Scientist: The target is a bacterial tail assembly chaperone, with this sequence: MSDNHLTADELLAGAQARYAVTIPAEIVQPGQATATARELVVQLQPITIGTFQLIMRAAKQDSSLIPLLLIKEALVEPSLSLEQVKRMHLGMVDFLIAHIREISGMTEKKSH

The starting minibinder is: SDDEEKEELIELMKDILEVLDVLSKMVGTGEDAVESLKKEFEKITSKDPIDKDELLKLLTPMINLLFDLVLEMFR

The two are predicted to dock like this:
């Protein structure tokens, strides 16, 4: 039996919005001279509560999957397989997770 | 229904707490914050009836801590 019941707040959270995110050249190709390095623009979407629940269920068996599944689900252009996401360097993973958090409305409060 | 929504939200929050427990131990930080969230969750879920608004207010800090711990995996 499918459980498709979502709150009105979850449906109205802009779950279908797409966010163009510019990946700085130093993240795309770490250590490259600026004359040869190029920025990359990707399209992200927010993680829905239903997708988040599925990720949590997978994470109970293997928590190392969390960042990979977050990226796979949020990155709409380019669309990558899980195996392709696994080949991303750690700086790219860190960058994308921080932006996925931001577009999903889970921004950490700044401290002084 | 409201009861079905509460049950599903509770189940999600239980899953998040289990993941938070594993992550905090893996990265070696945030264990006190996870414990505080568990205690608050038990306080809310011990009430009759359970207040959905209290659950939703607790969900945000749970997810925020999750992202904090996920990002800590890369340090």
């Amino acid at each position: 039996m499918s459980d498709n019941h979502l709150t009105a707040d979850e449906l109205l959270a802009g779950a279908q919005a797409r966010y163009a995110v510019t990946i700085p050249a130093e993240i795309v190709q770490p250590g490259q001279a600026t004359a040869t390095a190029r920025e990359l623009v990707v399209q992200l979407q927010p993680i829905t509560i239903g997708t988040f629940q599925l990720i949590m269920r997978a994470a109970k068996q293997d928590s190392s999957l969390i960042p990979l599944l977050l990226i796979k689900e949020a990155l709409v252009e380019p669309s990558l397989s899980l195996e392709q996401v696994k080949r991303m360097h750690l700086g790219m993973v860190d960058f994308l997770i921080a932006h996925i958090r931001e577009i999903s409305g889970m921004t950490e409060k700044k401290s002084h | 229904s409201d009861d079905e929504e509460k049950e599903e939200l509770i189940e999600l929050m239980k899953d998040i707490l289990e993941v938070l427990d594993v992550l905090s131990k893996m990265v070696g930080t945030g264990e006190d914050a996870v414990e505080s969230l568990k205690k608050e969750f038990e306080k809310i879920t011990s009430k009759d009836p359970i207040d959905k608004d209290e659950l939703l207010k607790l969900l945000t800090p749970m997810i925020n801590l999750l992202f904090d711990l996920v990002l800590e995996m890369f340090r």

Colleague: Every structure and binding outcome we discuss is a computational prediction, not a measurement.

Scientist: Take L12->M/D15->N/L66->S. In the binder's first helix, L12 lies against target I49 and Q53, and D15 forms salt bridges with target R57 and K60. L66, in the third helix, touches target F52 and M56.

Colleague: Predicted binding is essentially unchanged, so the starting design stays. M12 keeps the leucine's partners, N15 rests on R57 without the salt bridges, and S66 reaches only F52. New contacts elsewhere, such as binder F67 with F52, may offset the losses.

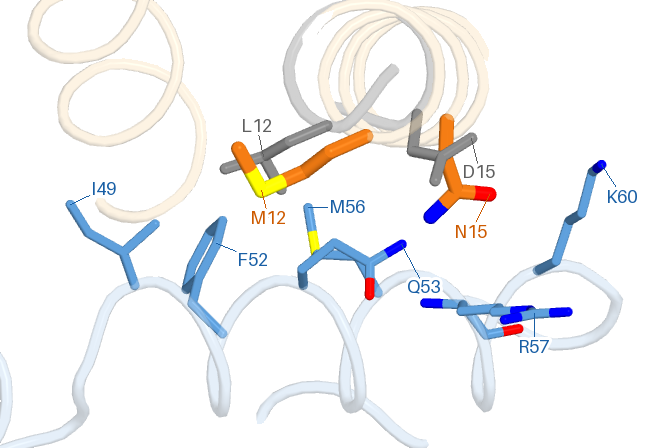
D15->N and L12->M near target I49, Q53, R57 and K60, with old side chains gray, new ones orange and target residues blue. Each close-up shows one of several predicted models, with close polar atoms joined by dashes; the text goes by what most predictions agree on, which may be fewer bonds.

Scientist: What about E11->Q/F74->M? Binder E11 grazes target R57, while F74 sits against target P67, L90 and V93.

Colleague: This mutant ranks about level and isn't kept. Q11 brushes Q53, and M74 holds P67 and V93 but not L90. A flexible hydrophobic side chain seems an adequate substitute for the ring.

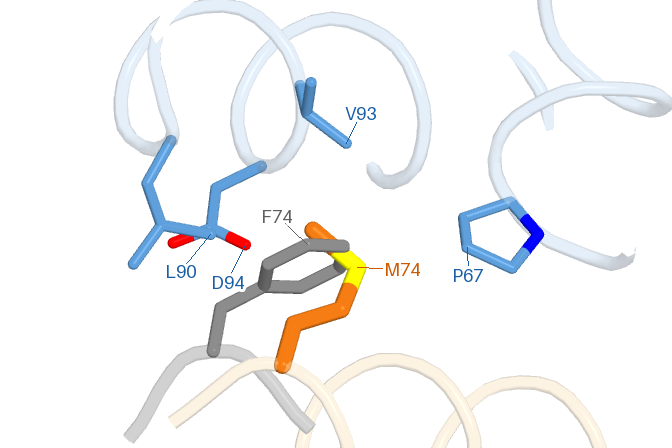
F74->M beside target P67, L90, V93 and D94.

Scientist: And L12->F/D15->I/I63->F? Besides the leucine and aspartate we covered, that changes binder I63, which touches target F52 and M106.

Colleague: It is predicted to bind far more weakly. F12 touches only Q53, I15 trades the salt bridges for packing on M56 and K60, and F63 adds I49. Those bridges were dispensable in the D15->N mutant, so crowding by the new rings may matter more, though no mutation is isolated.

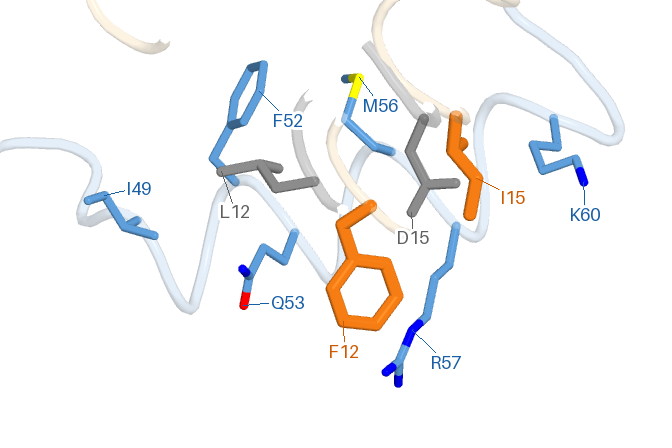
L12->F and D15->I near target I49, Q53, M56, R57 and K60.

Scientist: Next is L12->M/E18->P/D68->S. Binder L12 meets target I49 and Q53, E18 pairs with target K60, and D68 with target R101.

Colleague: Predicted binding is sharply reduced. M12 keeps its partners, P18 has no stable contact, and S68 offers R101 only a hydrogen bond. Proline may distort the first helix, and losing the charge pairs could add to the cost.

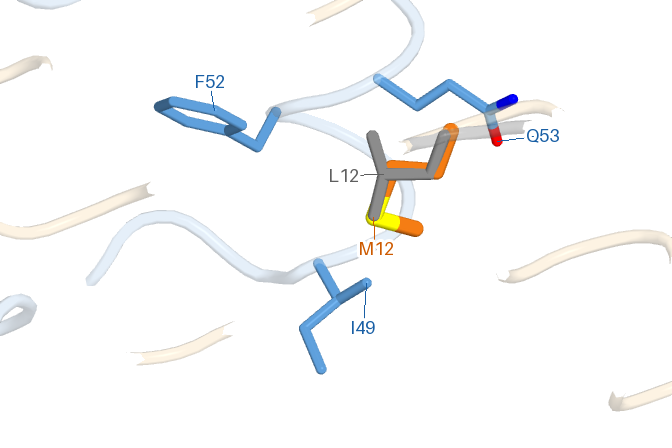
L12->M beside target I49, F52 and Q53.

Scientist: How does D15->G/F67->A fare? Binder D15 pairs with target R57 and K60, and F67 nestles among target L70, I97, R101 and M106.

Colleague: It ranks far lower, with no reliable bound arrangement. Alanine probably leaves the ring's pocket empty, while glycine can destabilize a helix.

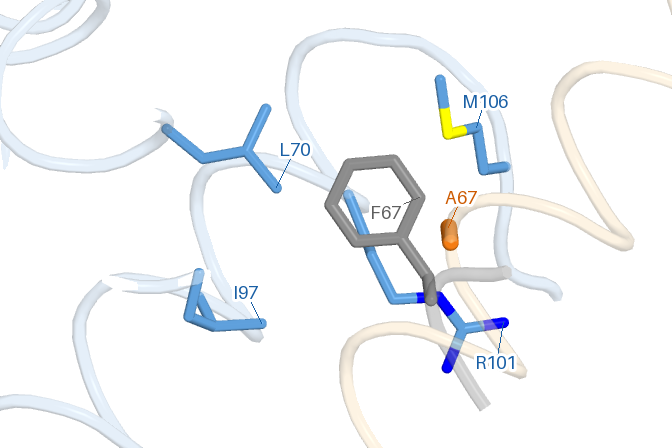
F67->A among target L70, I97, R101 and M106.

Scientist: Suppose we take F67->E/L71->Y, changing that same ring and binder L71, which rests on target I97.

Colleague: Expect a much weaker binder; its placement on the target is uncertain. Burying glutamate in a largely hydrophobic pocket is probably costly, even near R101, though the tyrosine may contribute.

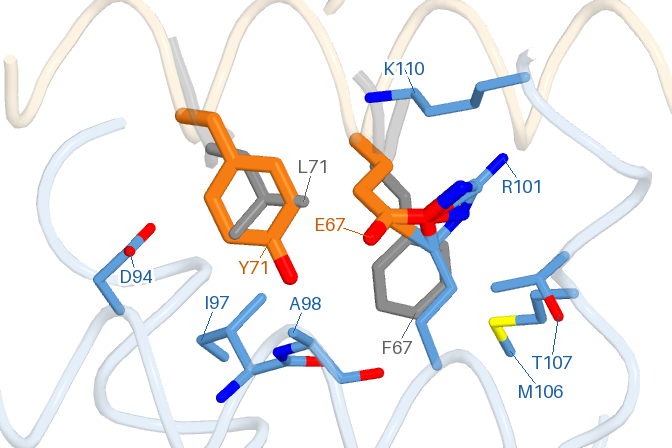
F67->E and L71->Y near target D94, I97, A98, R101 and M106.

Scientist: Then L12->F/A33->K? Binder L12 contacts target I49 and Q53, while A33, in the second helix, has no lasting target contact.

Colleague: Predicted binding is improved, making this the best design so far, and both mutations carry forward. F12 lies against F52 and Q53, while K33 stays off the interface. Aromatic packing with F52 is the likelier explanation, and F12 lacked it when combined with I15 and F63.

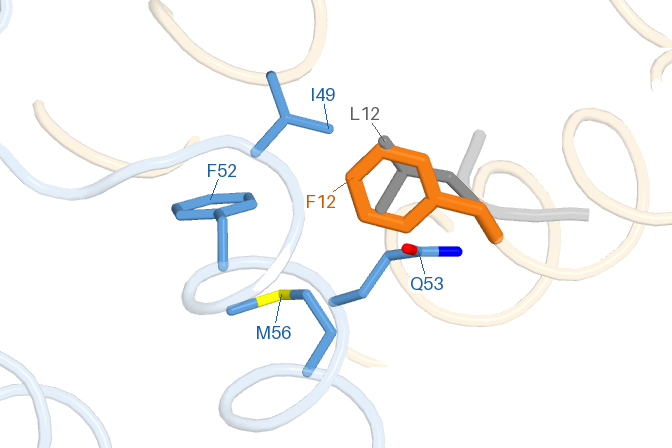
L12->F beside target I49, F52, Q53 and M56.

Scientist: On that background, consider L66->E/L71->F/F74->W. Binder L66 covers target F52 and M56, L71 meets I97 and A98, and F74 touches P67, L90, V93 and D94.

Colleague: The mutant ranks far lower and has no dependable pose. Glutamate puts a charge against hydrophobic residues, and the larger rings may not fit; either could be responsible.

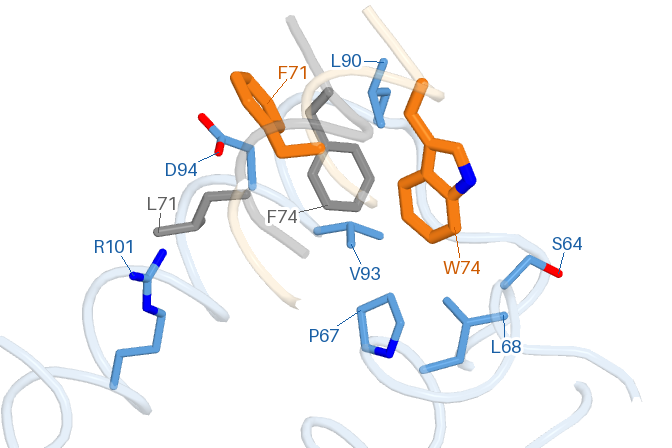
F74->W and L71->F near target P67, L90, V93, D94 and R101.

Scientist: What happens with N64->V/F67->D? Binder N64 makes a backbone hydrogen bond to target R101 and touches M106, and F67 contacts both, plus target L70.

Colleague: Predicted binding drops steeply, and the complex can't be modelled with confidence. Again an acid replaces the pocket's ring, which I suspect matters more than the valine.

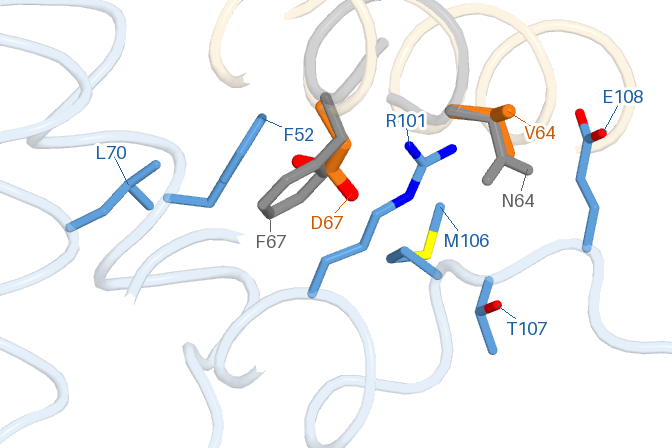
F67->D and N64->V, laid onto the earlier design's pose, near target F52, L70, R101 and M106.

Scientist: And N64->S/L66->S/D68->M? Binder N64 and L66 have the contacts just described, and D68 pairs with target R101 while sitting near the like-charged E108.

Colleague: This is expected to be a far weaker binder. S64 only skims M106, S66 loses M56, and M68 hardly reaches R101 or E108. Since S66 was tolerated earlier, the loosened hold on R101 and M106 is the more likely cause.

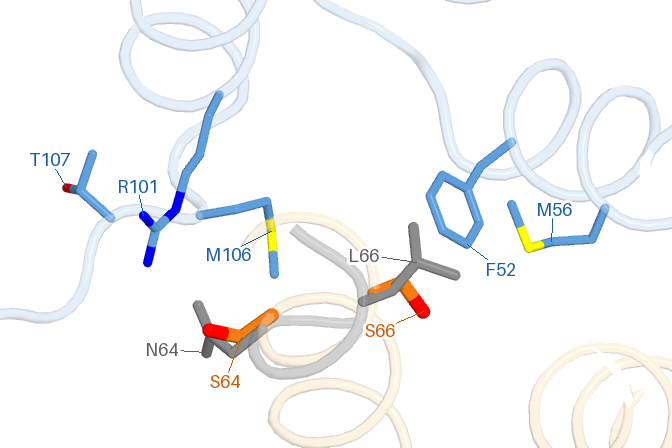
N64->S and L66->S near target F52, M56, R101 and M106.

Scientist: How about E8->R/F67->L/L71->V? Binder E8 makes no consistent contact, F67 fills its pocket, and L71 lies on target I97 and A98.

Colleague: It ranks much lower, with no trustworthy pose. The substitutes at 67 and 71 are hydrophobic but smaller, which suggests this surface needs enough volume as well.

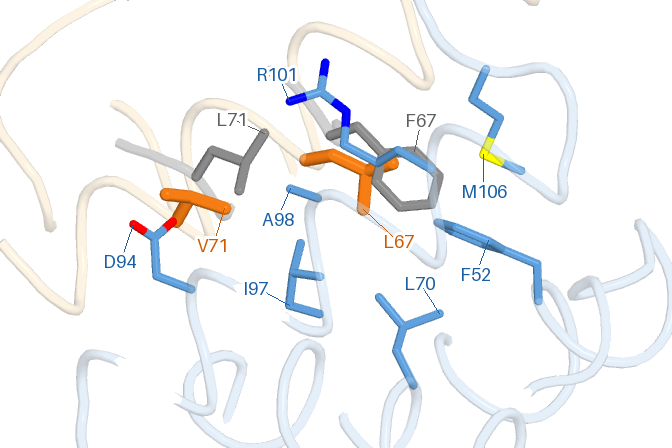
F67->L and L71->V near target L70, I97, A98, R101 and M106.

Scientist: Now V19->W/I63->Y. Binder V19 sits against target M56 and A59, and I63 against target F52 and M106.

Colleague: Predicted binding is greatly reduced, and no convincing complex emerges. Both positions may be too confined for big rings, which would fit the earlier I63->F mutant.

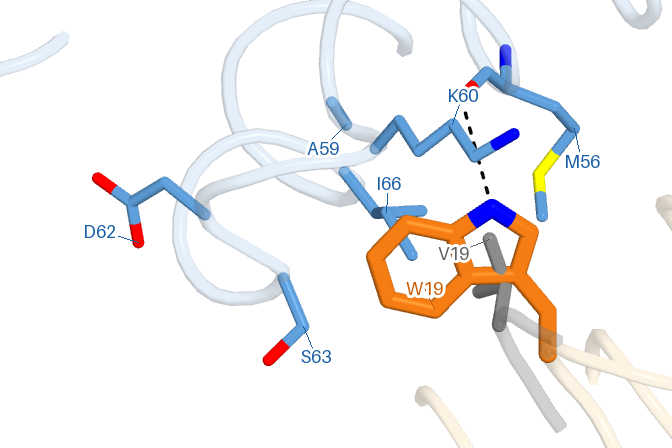
V19->W near target M56, A59, K60, S63 and I66.

Scientist: What of N64->Y/L71->R/F74->V? Binder N64 meets target R101 and M106, L71 meets I97 and A98, and F74 covers the patch around P67 and V93.

Colleague: The ranking hardly moves, so the best design so far stands. Y64 keeps the backbone bond and extends to T107 and E108, R71 forms a salt bridge with D94, and V74 loses L90. The new interactions may compensate for lost hydrophobic packing.

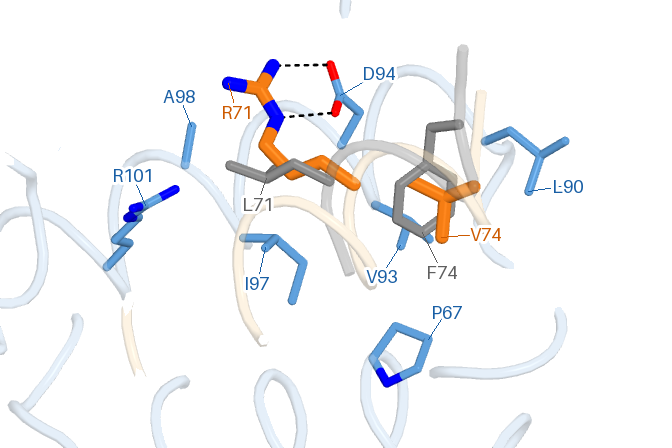
F74->V and L71->R near target P67, L90, V93, D94 and I97.

Scientist: Take E18->I/V22->S/N64->Q. Binder E18 pairs with target K60, V22 grazes target S63, and N64 adjoins target R101 and M106.

Colleague: It is predicted to bind more tightly and becomes the best design so far. I18 packs against K60, S22 hydrogen-bonds to S63, and Q64 retains the backbone bond while reaching E108. Binder V19 also gains target I66, and L23 gains S63. The first helix may sit more snugly, but the mutations share the credit.

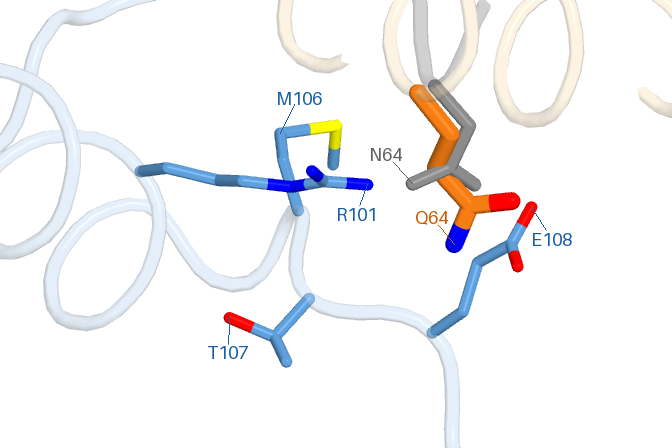
N64->Q beside target R101, M106, T107 and E108.

Scientist: From there, what does I63->R/L66->E do? Both binder residues touch target F52, with I63 also on M106 and L66 on M56.

Colleague: The mutant falls far down the ranking, and its binding mode is unresolved. Charges probably suit the nonpolar surface around F52 poorly.

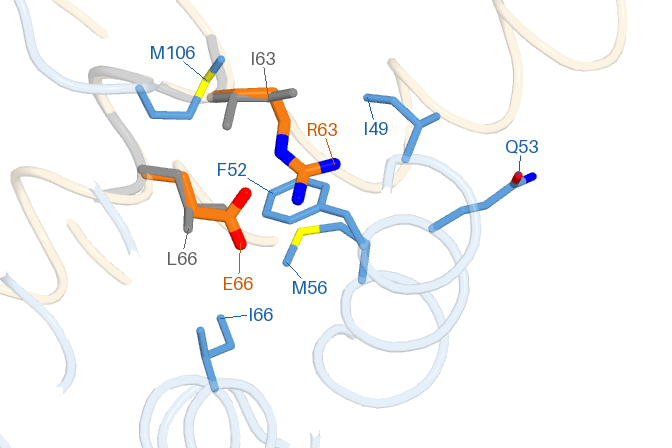
L66->E and I63->R, laid onto the earlier design's pose, near target F52, M56 and M106.

Scientist: And F12->L/F67->S? Binder F12 touches target I49, F52 and Q53, and F67 touches target L70, I97, R101 and M106.

Colleague: A much weaker binder is expected. L12 exchanges F52 for M56. S67 hydrogen-bonds to R101 and the M106 backbone but leaves L70 and I97. Polar bonds apparently can't replace the ring, although reverting position 12 may also cost something.

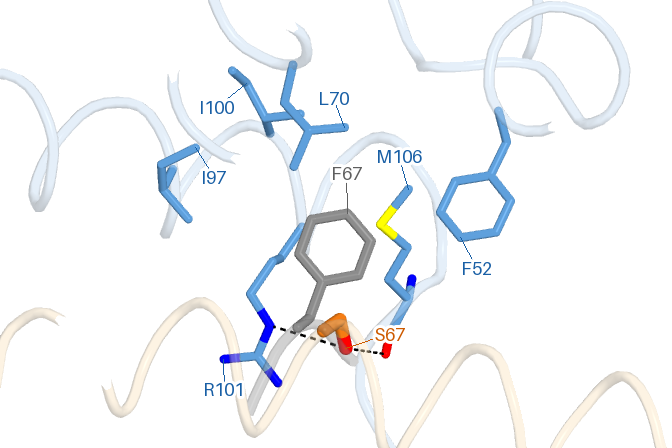
F67->S among target F52, L70, I97, R101 and M106.

Scientist: Consider M26->K/L66->V. Binder M26 just brushes target S63 and S64, and L66 rests on target F52 and M56.

Colleague: This ranks higher and is now the best design so far. K26 and V66 keep their predecessors' contacts, while binder F67 gains F52. The smaller valine might let the neighboring ring settle in, but the contacts don't reveal which mutation helps.

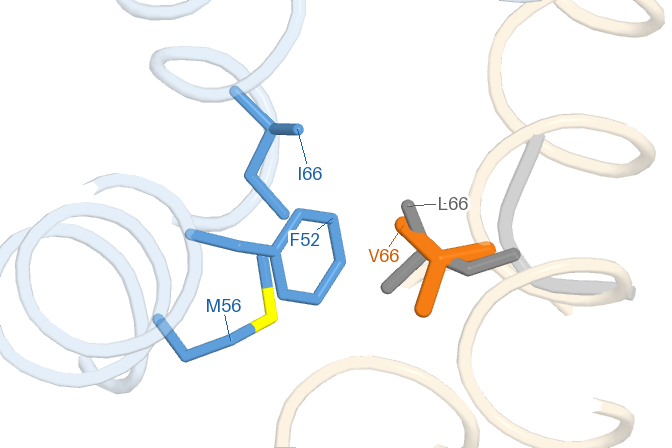
L66->V beside target F52, M56 and I66.

Scientist: What about F67->W/L71->I? Binder F67 now contacts target F52, L70, R101 and M106, and L71 contacts target I97 and A98.

Colleague: Predicted binding is about the same, so neither mutation is retained. W67 keeps the ring's partners and adds I100, while I71 loses A98. The pocket seems to accept a larger aromatic.

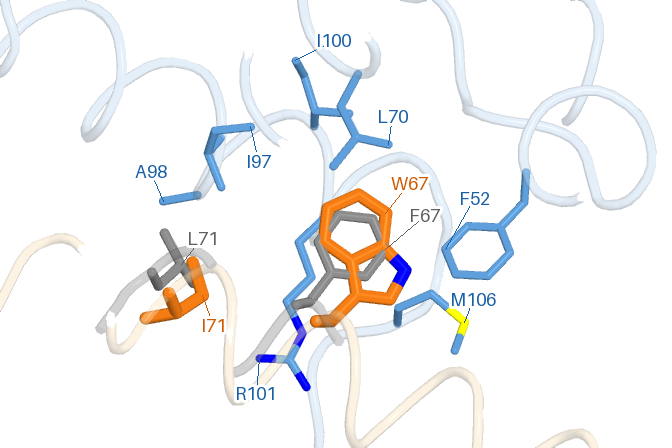
F67->W and L71->I near target F52, L70, I97, A98 and I100.

Scientist: And K26->Y/I63->F/R75->W? Binder K26 skims target S63 and S64, I63 touches F52 and M106, and the terminal R75 grazes D94.

Colleague: It is predicted to bind much more weakly. Y26 and W75 find no stable partner. F63 adds I49, but binder F67 loses F52 and V19 loses target I66. A ring at 63 may disturb the surrounding packing, though it never appears alone.

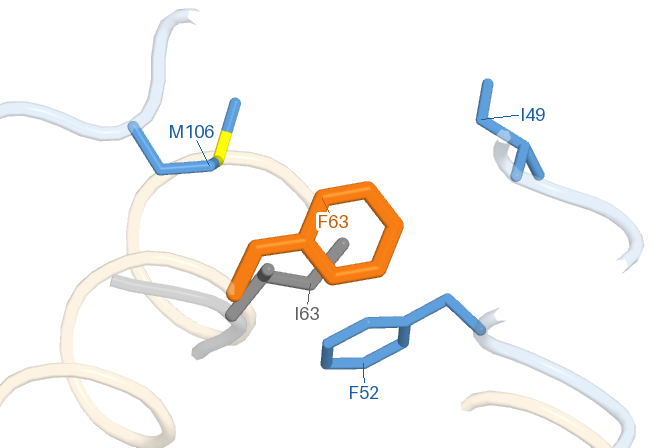
I63->F beside target I49, F52 and M106.

Scientist: Which design comes out best overall?

Colleague: The one carrying L12->F/E18->I/V22->S/M26->K/A33->K/N64->Q/L66->V. It ranks far above the start and has a confidently predicted interface: SDDEEKEELIEFMKDILIVLDSLSKKVGTGEDKVESLKKEFEKITSKDPIDKDELLKLLTPMIQLVFDLVLEMFR

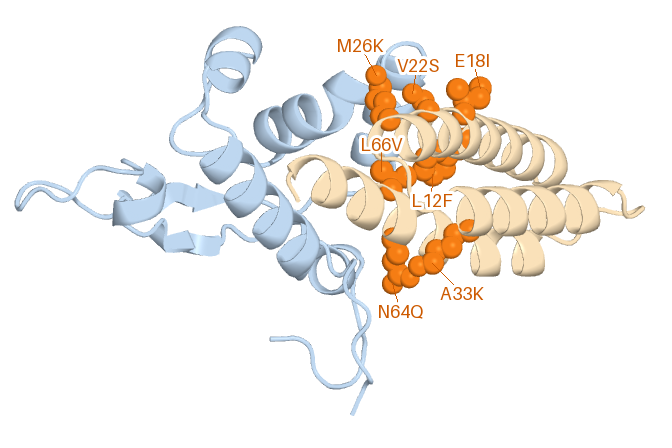
The whole final complex, with the target pale blue, the binder pale orange and side chains that differ from the start as orange spheres.

Scientist: So what does this target want from a binder?

Colleague: The predictions favor hydrophobic packing from the first and third helices. Binder position 67 wants phenylalanine or tryptophan against target F52, L70, R101 and M106; every mutant with a smaller or charged residue there ranks far lower. Around target F52 and M56, they favor a ring at binder 12 and compact aliphatic side chains at 16, 19, 63 and 66. Binder V70, M73 and F74 cover target P67, and L71 meets I97, with some latitude at 71 and 74.

At the edges, the favored design pairs binder D68 with target R101, S22 with S63 and D15 with K60, although that last charge looks negotiable. Binder Q64 lies against target M106, and I18 against K60. Since the mutations come in groups, the cautions are inferences: avoid charges at 63, 66 and 67, big rings at 19 and 63, losing the acid at 68, and proline or glycine within the first helix.